Interviewer: What surface does this binder cover, and on which protein?

Designer: The target is a phage transcriptional regulator from Alteromonadales, possibly just one domain of it. The binder, a nanobody, covers a helical patch with exposed hydrophobic side chains and the neighbouring loops, which carry both acidic and basic residues. Every structure and outcome here is computed, so what we say about binding is prediction, not measurement.

Interviewer: The target sequence is: MSATNSIVNYEKGAMKIIRNKQTYSARLLKLEEVLNLLSISKAYHFALLNEESKSFDPAYPKQISIGIRAVRYSEKELLEWIEIKKSGGRA

The starting nanobody is: QVQLVESGGGLVQAGDSLRLSCAASGRTSRIYSMAWFRQAPGKEREFVAAISWSGGETYYADSVRGRFTISKDNAKNTVNLRMNSLKSEDTAIYYCAAATLYDYDQIPDTDFYFYWGQGTQVTVSS

The predicted pose of the binder on its target:
């Protein structure tokens, strides 16, 4: 059964169903995909992650270790971070 | 923050050996890997060798593989570079660098390293 839930509304005597949850992305991205998604340099990406950097951003998605030599980044968290920047950074 | 201090540079003859050391101090528990880079006059800084803090895995540029050996002493927070069979092309300022993030694929990339020493000169005369 679909995980989508609905809120019933009684307009015009009929039930109206409203979805209450969006589908989450489970995709994990490689560094190159993150840079392309955000249109940022590799140097800036690492500056966002380093707490001693002037560009450090505690809201920026942290690395996810998926193996001995493999790190990835949550696409969902990256998209959420983009929304934060759209809200706070518009000129 | 992390401070890196290189030592061991100098003037040597082609074919000689030399050992560089890099001492790390400060918040060294955040170091995941350390590397040596070098820069000759008029050239870009280039990767030489790196060693991971966990597991001690080493990584070398092709130009130095088989001649240089990187090693670490975790008790002293030092990284050493033994350079054998030195050539005039090895003349450069050698920089120690430290990364505070884990990303094996980025080890040769200068952008990956946040902390840098001031460098030590190695000069190989013909």
């Amino acid at each position: 059964m679909s995980a989508t839930n609905s809120i019933v509304n009684y307009e015009k005597g009929a039930m109206k169903i409203i979805r209450n949850k969006q589908t989450y992305s489970a995709r994990l991205l490689k560094l190159e995909e993150v840079l392309n998604l955000l249109s940022i340099s590799k140097a800036y990406h690492f500056a966002l992650l380093n707490e001693e950097s002037k560009s450090f951003d505690p809201a920026y998605p942290k690395q996810i270790s998926i193996g001995i030599r493999a790190v990835r980044y949550s696409e969902k968290e990256l998209l959420e971070w983009i929304e934060i920047k759209k809200s706070g950074g518009r000129a | 923050q992390v401070q890196l201090v290189e030592s061991g540079g100098g003037l040597v003859q082609a074919g000689d050996s030399l050992r560089l050391s890099c001492a790390a101090s400060g918040r060294t528990s955040r170091i995941y890997s350390m590397a040596w880079f070098r820069q000759a006059p008029g050239k870009e800084r280039e990767f030489v060798a790196a060693i991971s803090w966990s597991g001690g895995e080493t990584y070398y540029a092709d130009s130095v593989r088989g001649r240089f050996t990187i090693s670490k002493d975790n008790a002293k927070n030092t990284v050493n570079l033994r350079m054998n069979s030195l050539k005039s092309e090895d003349t450069a300022i050698y920089y120690c660098a430290a990364a505070t993030l884990y990303d094996y694929d980025q080890i040769p990339d200068t952008d990956f390293y946040f902390y840098w020493g001031q460098g030590t000169q190695v000069t190989v005369s013909s």

Numbering runs sequentially along each chain, without an antibody scheme. Each step edits the parent sequence, meaning the best design so far. How does the nanobody sit initially?

Designer: Its long CDR3 loop makes most of the contacts, reaching from target L31, K42 and F46 to target Q63, R69 and V71. On the flanks, binder R30 in CDR1 forms a salt bridge with target E51, and binder E57 in CDR2 forms one with target R69.

Interviewer: The first step is D109S+F112I+F114L, all in CDR3. What happens?

Designer: It ranks far lower, with no reliable pose. In the parent sequence, D109 pairs with target K42, F112 rests on target F46, and F114 lies against target N50, E52 and S53. A charge and two aromatic rings disappear together, so no single loss can be blamed.

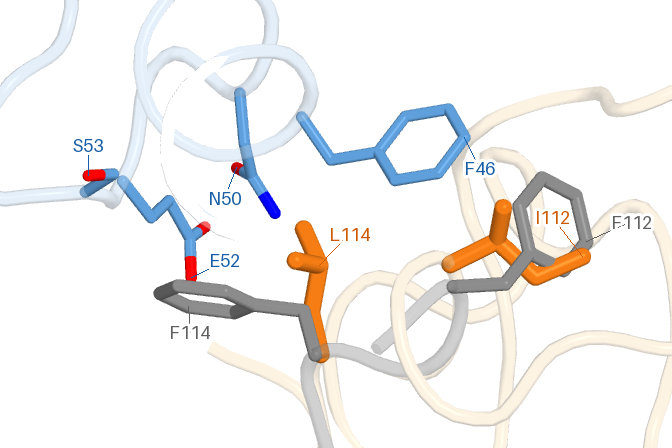
F114L and F112I, laid onto the earlier pose near target F46, N50, E52 and S53, with old side chains gray, new ones orange and target residues blue. These views use one predicted model apiece and draw its polar contacts as dashes; the text counts only contacts that most of the models share.

Interviewer: What about Y102F+Y104L+F112M?

Designer: That ranks lower, and its placement is uncertain. Binder Y102 hydrogen-bonds to the backbone of target I68 through a hydroxyl that phenylalanine lacks. The other edits remove rings that lie against target R69 and F46. Any of these might contribute, and we keep the starting sequence.

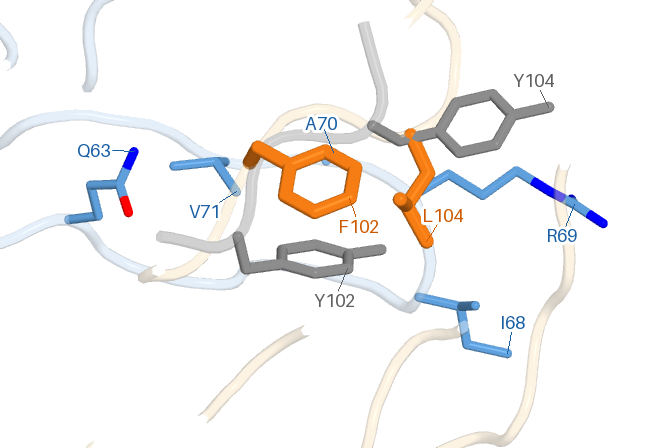
Y102F and Y104L beside target Q63, I68 and R69.

Interviewer: Next comes Y59D+Y102S+Y104I, spanning CDR2 and CDR3.

Designer: This ranks higher and becomes the parent sequence. Binder position 59 had no steady contact, but as aspartate it forms a salt bridge with target R69, while binder E57 loses its own. S102 gives up the tyrosine's contacts with target I68 and R69 but retains the backbone hydrogen bond to target Q63. I104 still leans on target R69 and adds a backbone-to-backbone hydrogen bond with it. Smaller side chains may let the main chains meet, though the three edits share the credit.

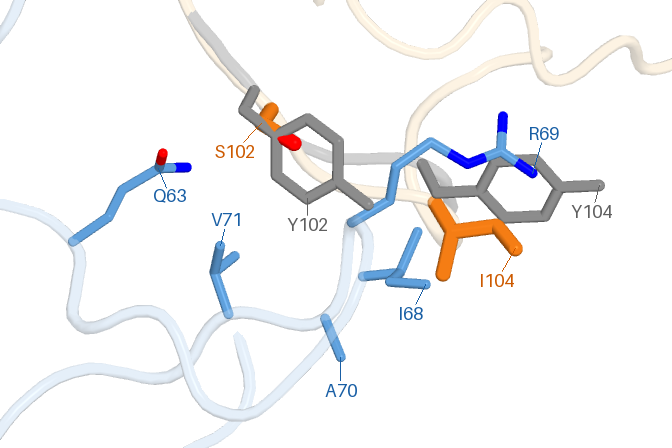
Y102S and Y104I with target Q63, I68, R69 and V71.

Interviewer: And L101G+S102I+I107L?

Designer: The design ranks far lower, and no convincing complex emerges. Binder L101 nestles against target F46, L49 and Q63, whereas glycine has no side chain and loosens the backbone. Isoleucine adds branched bulk where binder S102 bonds to target Q63. Binder I107 only grazes target R69, so its contacts say little.

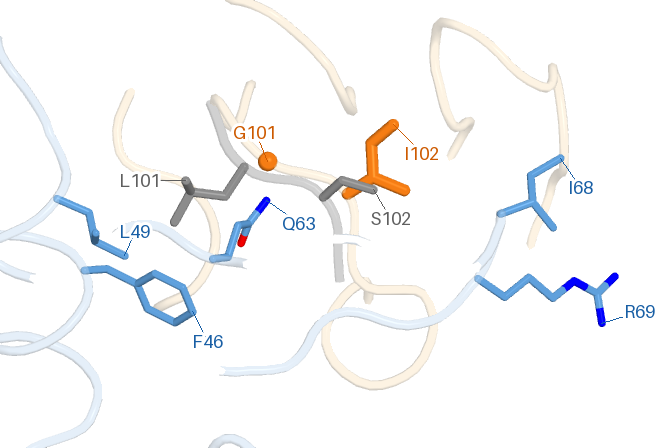
L101G and S102I near target F46, L49, Q63 and I68.

Interviewer: How does E57Y+D111I+F114N fare?

Designer: It also ranks far lower, without a trustworthy pose. Binder E57 still lies against target R69, and D111 against target K42 and A43. Removing acids beside basic residues plausibly hurts, as might trading the broad ring of binder F114 for a small amide.

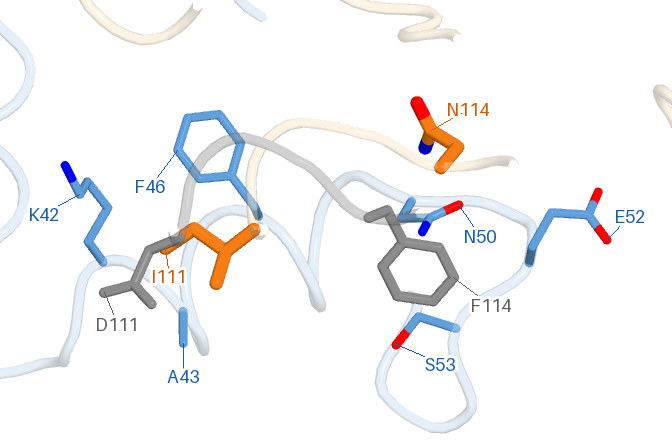
D111I and F114N with target K42, A43, F46, N50 and E52.

Interviewer: Take S102L+Q106V+D111Y.

Designer: Those edits rank far lower and leave the binding mode unresolved. Binder Q106 touches target L31, K42 and F46 and hydrogen-bonds to that lysine. Valine is shorter and has no polar tip. Meanwhile, leucine and tyrosine could crowd the places that binder S102 and D111 occupy.

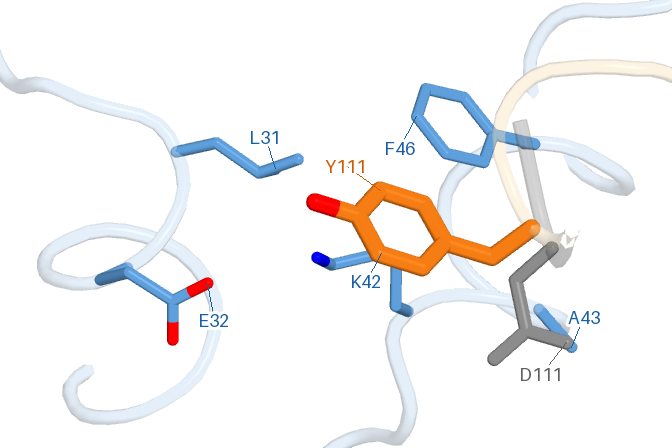
D111Y, laid onto the earlier pose, near target K42, A43 and F46.

Interviewer: What does D103R+F114Y do?

Designer: The pair ranks far lower, with no dependable placement. Binder D103 sits against target V71, and arginine would bring a long, positive side chain toward the loop carrying target R69. Tyrosine keeps the ring at binder 114 but adds a hydroxyl that needs room and a partner. Either could be responsible.

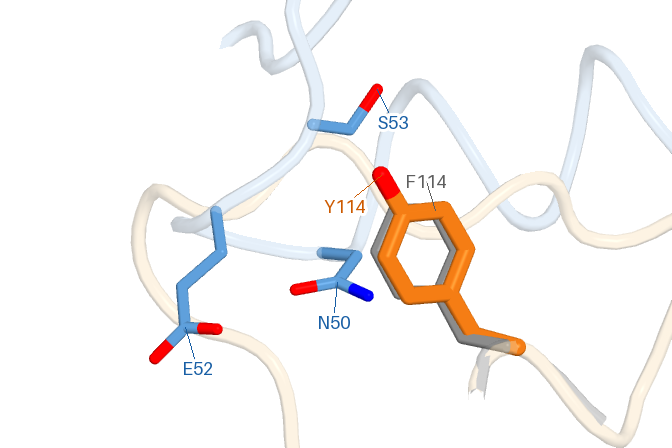
F114Y, laid onto the earlier pose, beside target N50, E52 and S53.

Interviewer: Now R30K+D103S+F112V, which involves CDR1 as well.

Designer: It ranks far lower, and the pose is unreliable. Lysine preserves the charge that binder R30 offers target E51, but with less reach and fewer ways to hydrogen-bond. Serine and valine shrink the side chains meeting target V71 and F46, respectively, so reduced packing may also matter.

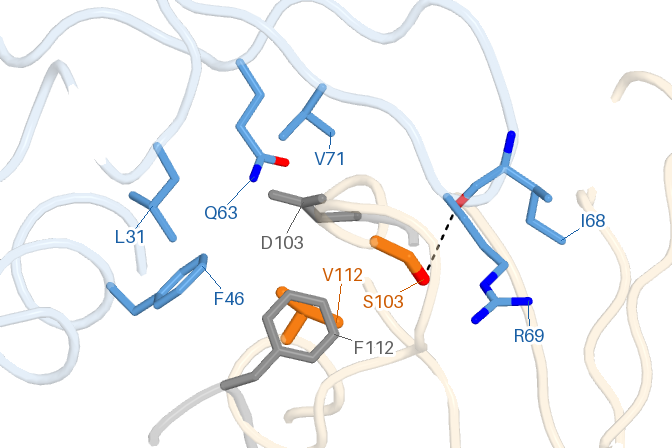
D103S and F112V with target F46, R69 and V71.

Interviewer: Where does F112G+F114L+Y115E land?

Designer: It ranks far lower, lacking a credible pose. Binder F112 and F114 lose the rings that cover target F46 and the loop around target N50. Binder Y115 touches and hydrogen-bonds to target E52, so glutamate there would set one acid against another, which is probably unfavorable.

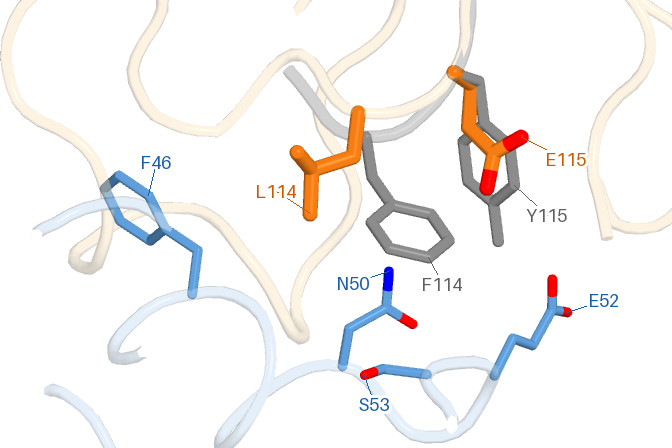
F114L and Y115E, laid onto the earlier pose, near target N50, E52 and S53.

Interviewer: And S102I+D103E+D109S?

Designer: Again the variant ranks far lower and cannot be placed with confidence. It lengthens the acid beside target V71 and removes the salt bridge to target K42. Both S102I and D109S have appeared in earlier losing combinations, but neither has been tested alone.

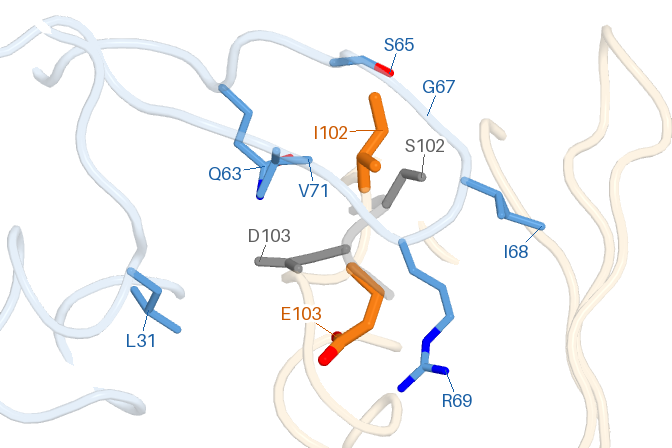
S102I and D103E near target Q63, I68, R69 and V71.

Interviewer: What comes of T100P+L101A, two neighbours in CDR3?

Designer: They rank higher and are carried forward. The pose shifts: binder A101 keeps contact with target Q63 but leaves target F46 and L49, which binder D111 and F114, respectively, now reach. Binder Y115 gains a hydrogen bond to target E51. In exchange, binder S102 loses its bond to target Q63, and binder Q106 and D111 stop packing against target K42. P100 merely brushes target Q63, so it may act by stiffening the loop while alanine makes room for the shift.

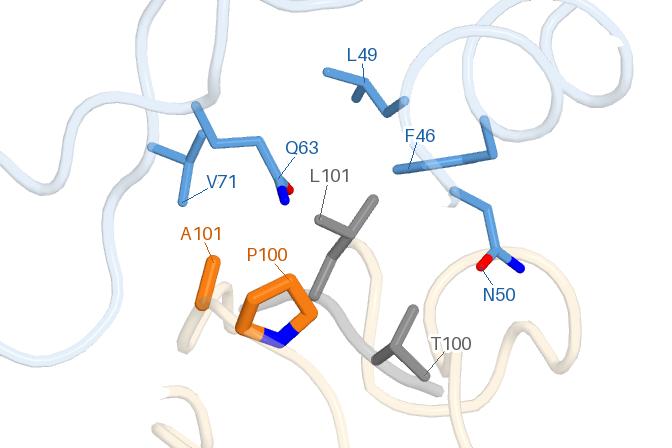
L101A and T100P with target F46, L49, N50 and Q63.

Interviewer: From that parent sequence, how about I104E+Q106L?

Designer: This ranks far lower, with no well-defined complex. Glutamate might seem a natural partner for target R69, but binder I104 meets that residue through packing and a backbone bond, which an acid may support less well. Leucine at binder 106 could suit target L31 and F46, yet cannot make glutamine's hydrogen bond to target K42.

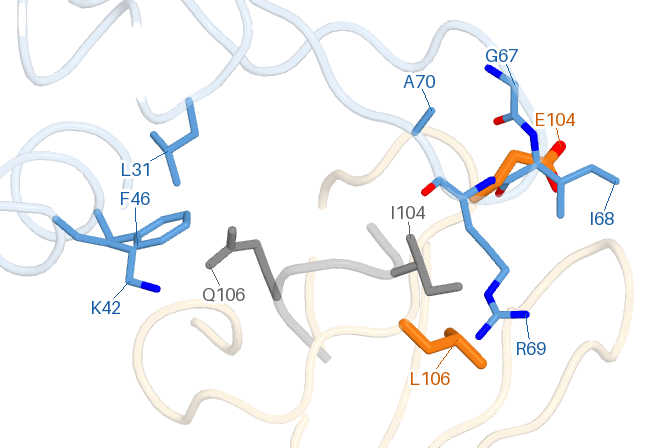
Q106L and I104E, laid onto the earlier pose, near target L31, K42, F46 and R69.

Interviewer: Then E57S+P100T+I104W, which restores the threonine.

Designer: It ranks far lower, and here a shifted pose shows what changes. Binder S57 scarcely reaches target R69, W104 has no steady contact, and D59 loses its salt bridge. Binder A101 moves from target Q63 to target F46, which binder D111 leaves. Contacts with target K42 and S53 return, but apparently cannot make up for the weakened hold on target R69.

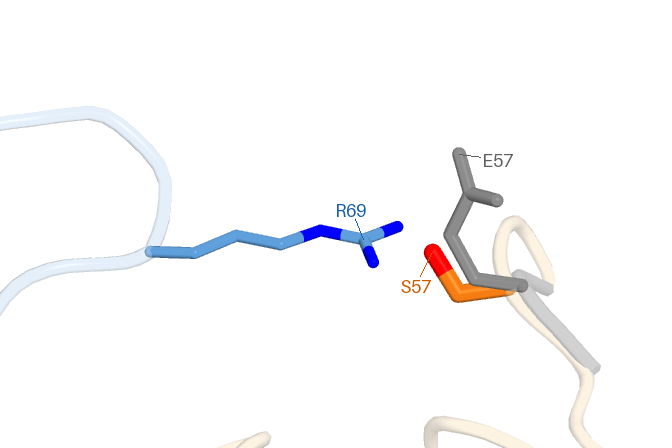
E57S beside target R69, with the old binder laid onto the new pose.

Interviewer: What is the result of Y32K+D109N+Y113W?

Designer: The combination ranks higher, giving a new parent sequence, although the contacts don't explain why. Binder 32, in CDR1, has no steady target contact before or after, and binder 113 only skims target N50 either way. N109 gives up the salt bridge to target K42, and binder Q106 loses its hydrogen bond to the same lysine. Those polar links therefore look dispensable in this design, which cautions against blaming them for earlier drops.

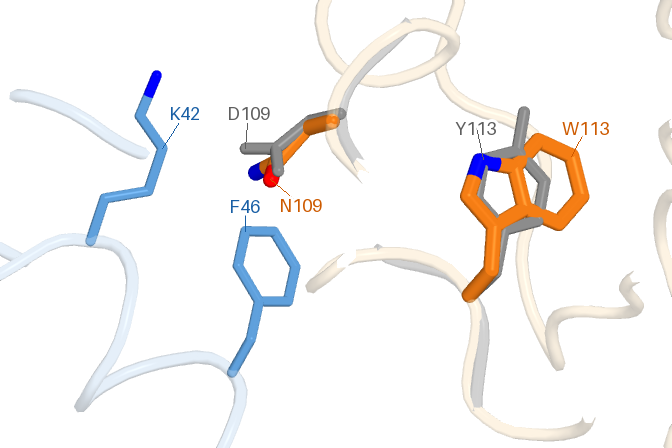
D109N and Y113W with target K42 and F46.

Interviewer: How does I104R+D111N+F114L compare?

Designer: It ranks far lower, and no firm pose is found. Arginine at binder 104 would face target R69, positive against positive. Binder D111, now against target A43 and F46, loses its charge, and binder F114 loses the ring covering target L49 and N50. Repulsion and poorer packing are both plausible causes.

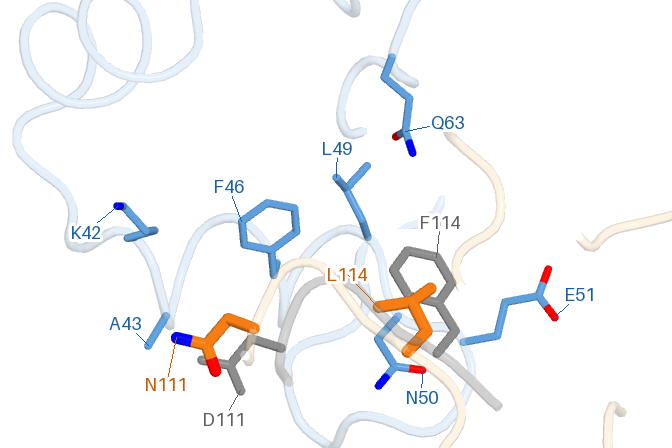
F114L and D111N near target A43, F46, L49 and N50.

Interviewer: And P100V+D103Y?

Designer: That pair ranks far lower, with its position on the target in doubt. Binder P100 hardly touches target Q63, so valine might matter more by releasing proline's backbone restraint. Tyrosine puts a large ring where the compact binder D103 meets target V71, and it may not fit.

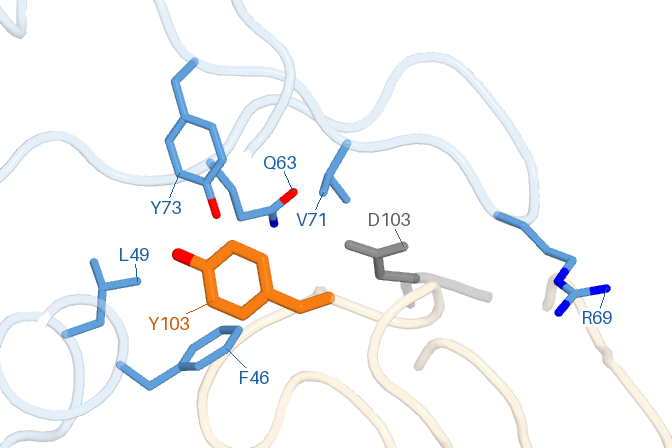
D103Y with target Q63, R69, V71 and Y73.

Interviewer: What about R27G+I104M+Y115R?

Designer: These rank far lower and yield no secure pose. Glycine removes the salt bridge that binder R27, in CDR1, now makes with target E51. Methionine lacks the branching of binder I104, which may steady the backbone beside target R69. Arginine could complement target E51 and E52, but sacrifices the ring of binder Y115 that lies against both.

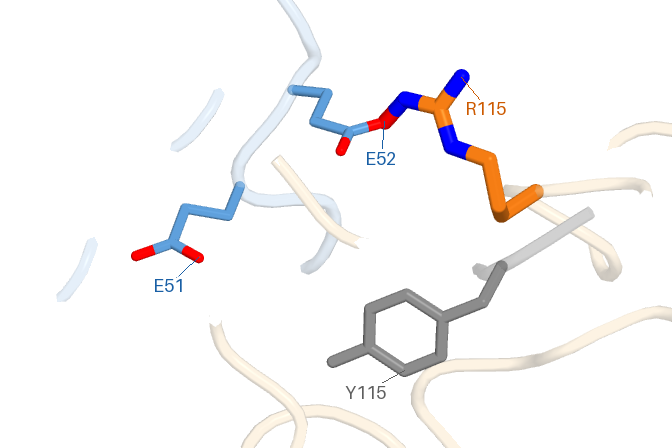
Y115R beside target E51 and E52.

Interviewer: Which design stands as the best overall?

Designer: The one carrying Y32K+Y59D+T100P+L101A+Y102S+Y104I+D109N+Y113W. It ranks far higher than the start, and its interface is predicted with confidence.

Its sequence is: QVQLVESGGGLVQAGDSLRLSCAASGRTSRIKSMAWFRQAPGKEREFVAAISWSGGETDYADSVRGRFTISKDNAKNTVNLRMNSLKSEDTAIYYCAAAPASDIDQIPNTDFWFYWGQGTQVTVSS

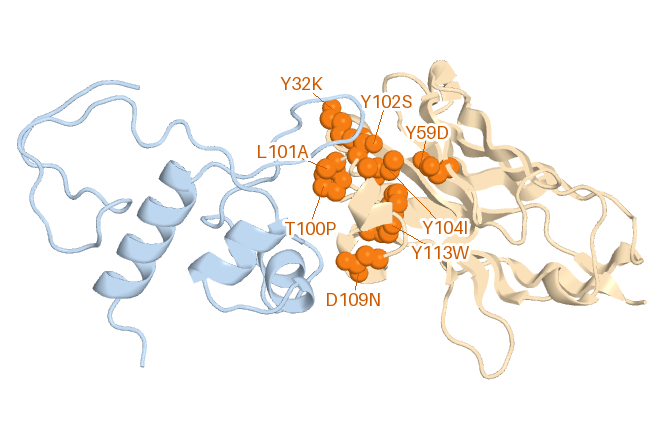
The whole final complex, with the target pale blue, the binder pale orange and side chains that differ from the start as orange spheres.

Interviewer: So what does this target want from a binder?

Designer: The predictions favor engaging three regions, though every step bundles edits, so individual preferences remain inferences. Target R69 is best met by acids at binder 57 and 59, with isoleucine at 104 providing packing and a backbone hydrogen bond. Nearby, compact binder A101 and D103 rest against target Q63 and V71, alongside proline at 100 and serine at 102.

The hydrophobic patch of target L31, A43, F46 and L49 is covered by binder Q106, D111 and the phenylalanines at 112 and 114. The acidic loop takes binder R27 and R30 as salt-bridge partners for target E51, with binder Y115 hydrogen-bonding to that glutamate and lying against target E52. Polar bonds to target K42 appear optional.

The predictions argue against replacing either phenylalanine, putting large hydrophobic residues at binder 102, or swapping out binder D103, I104 or D111. They also discourage placing like charges opposite target R69 or the acidic loop.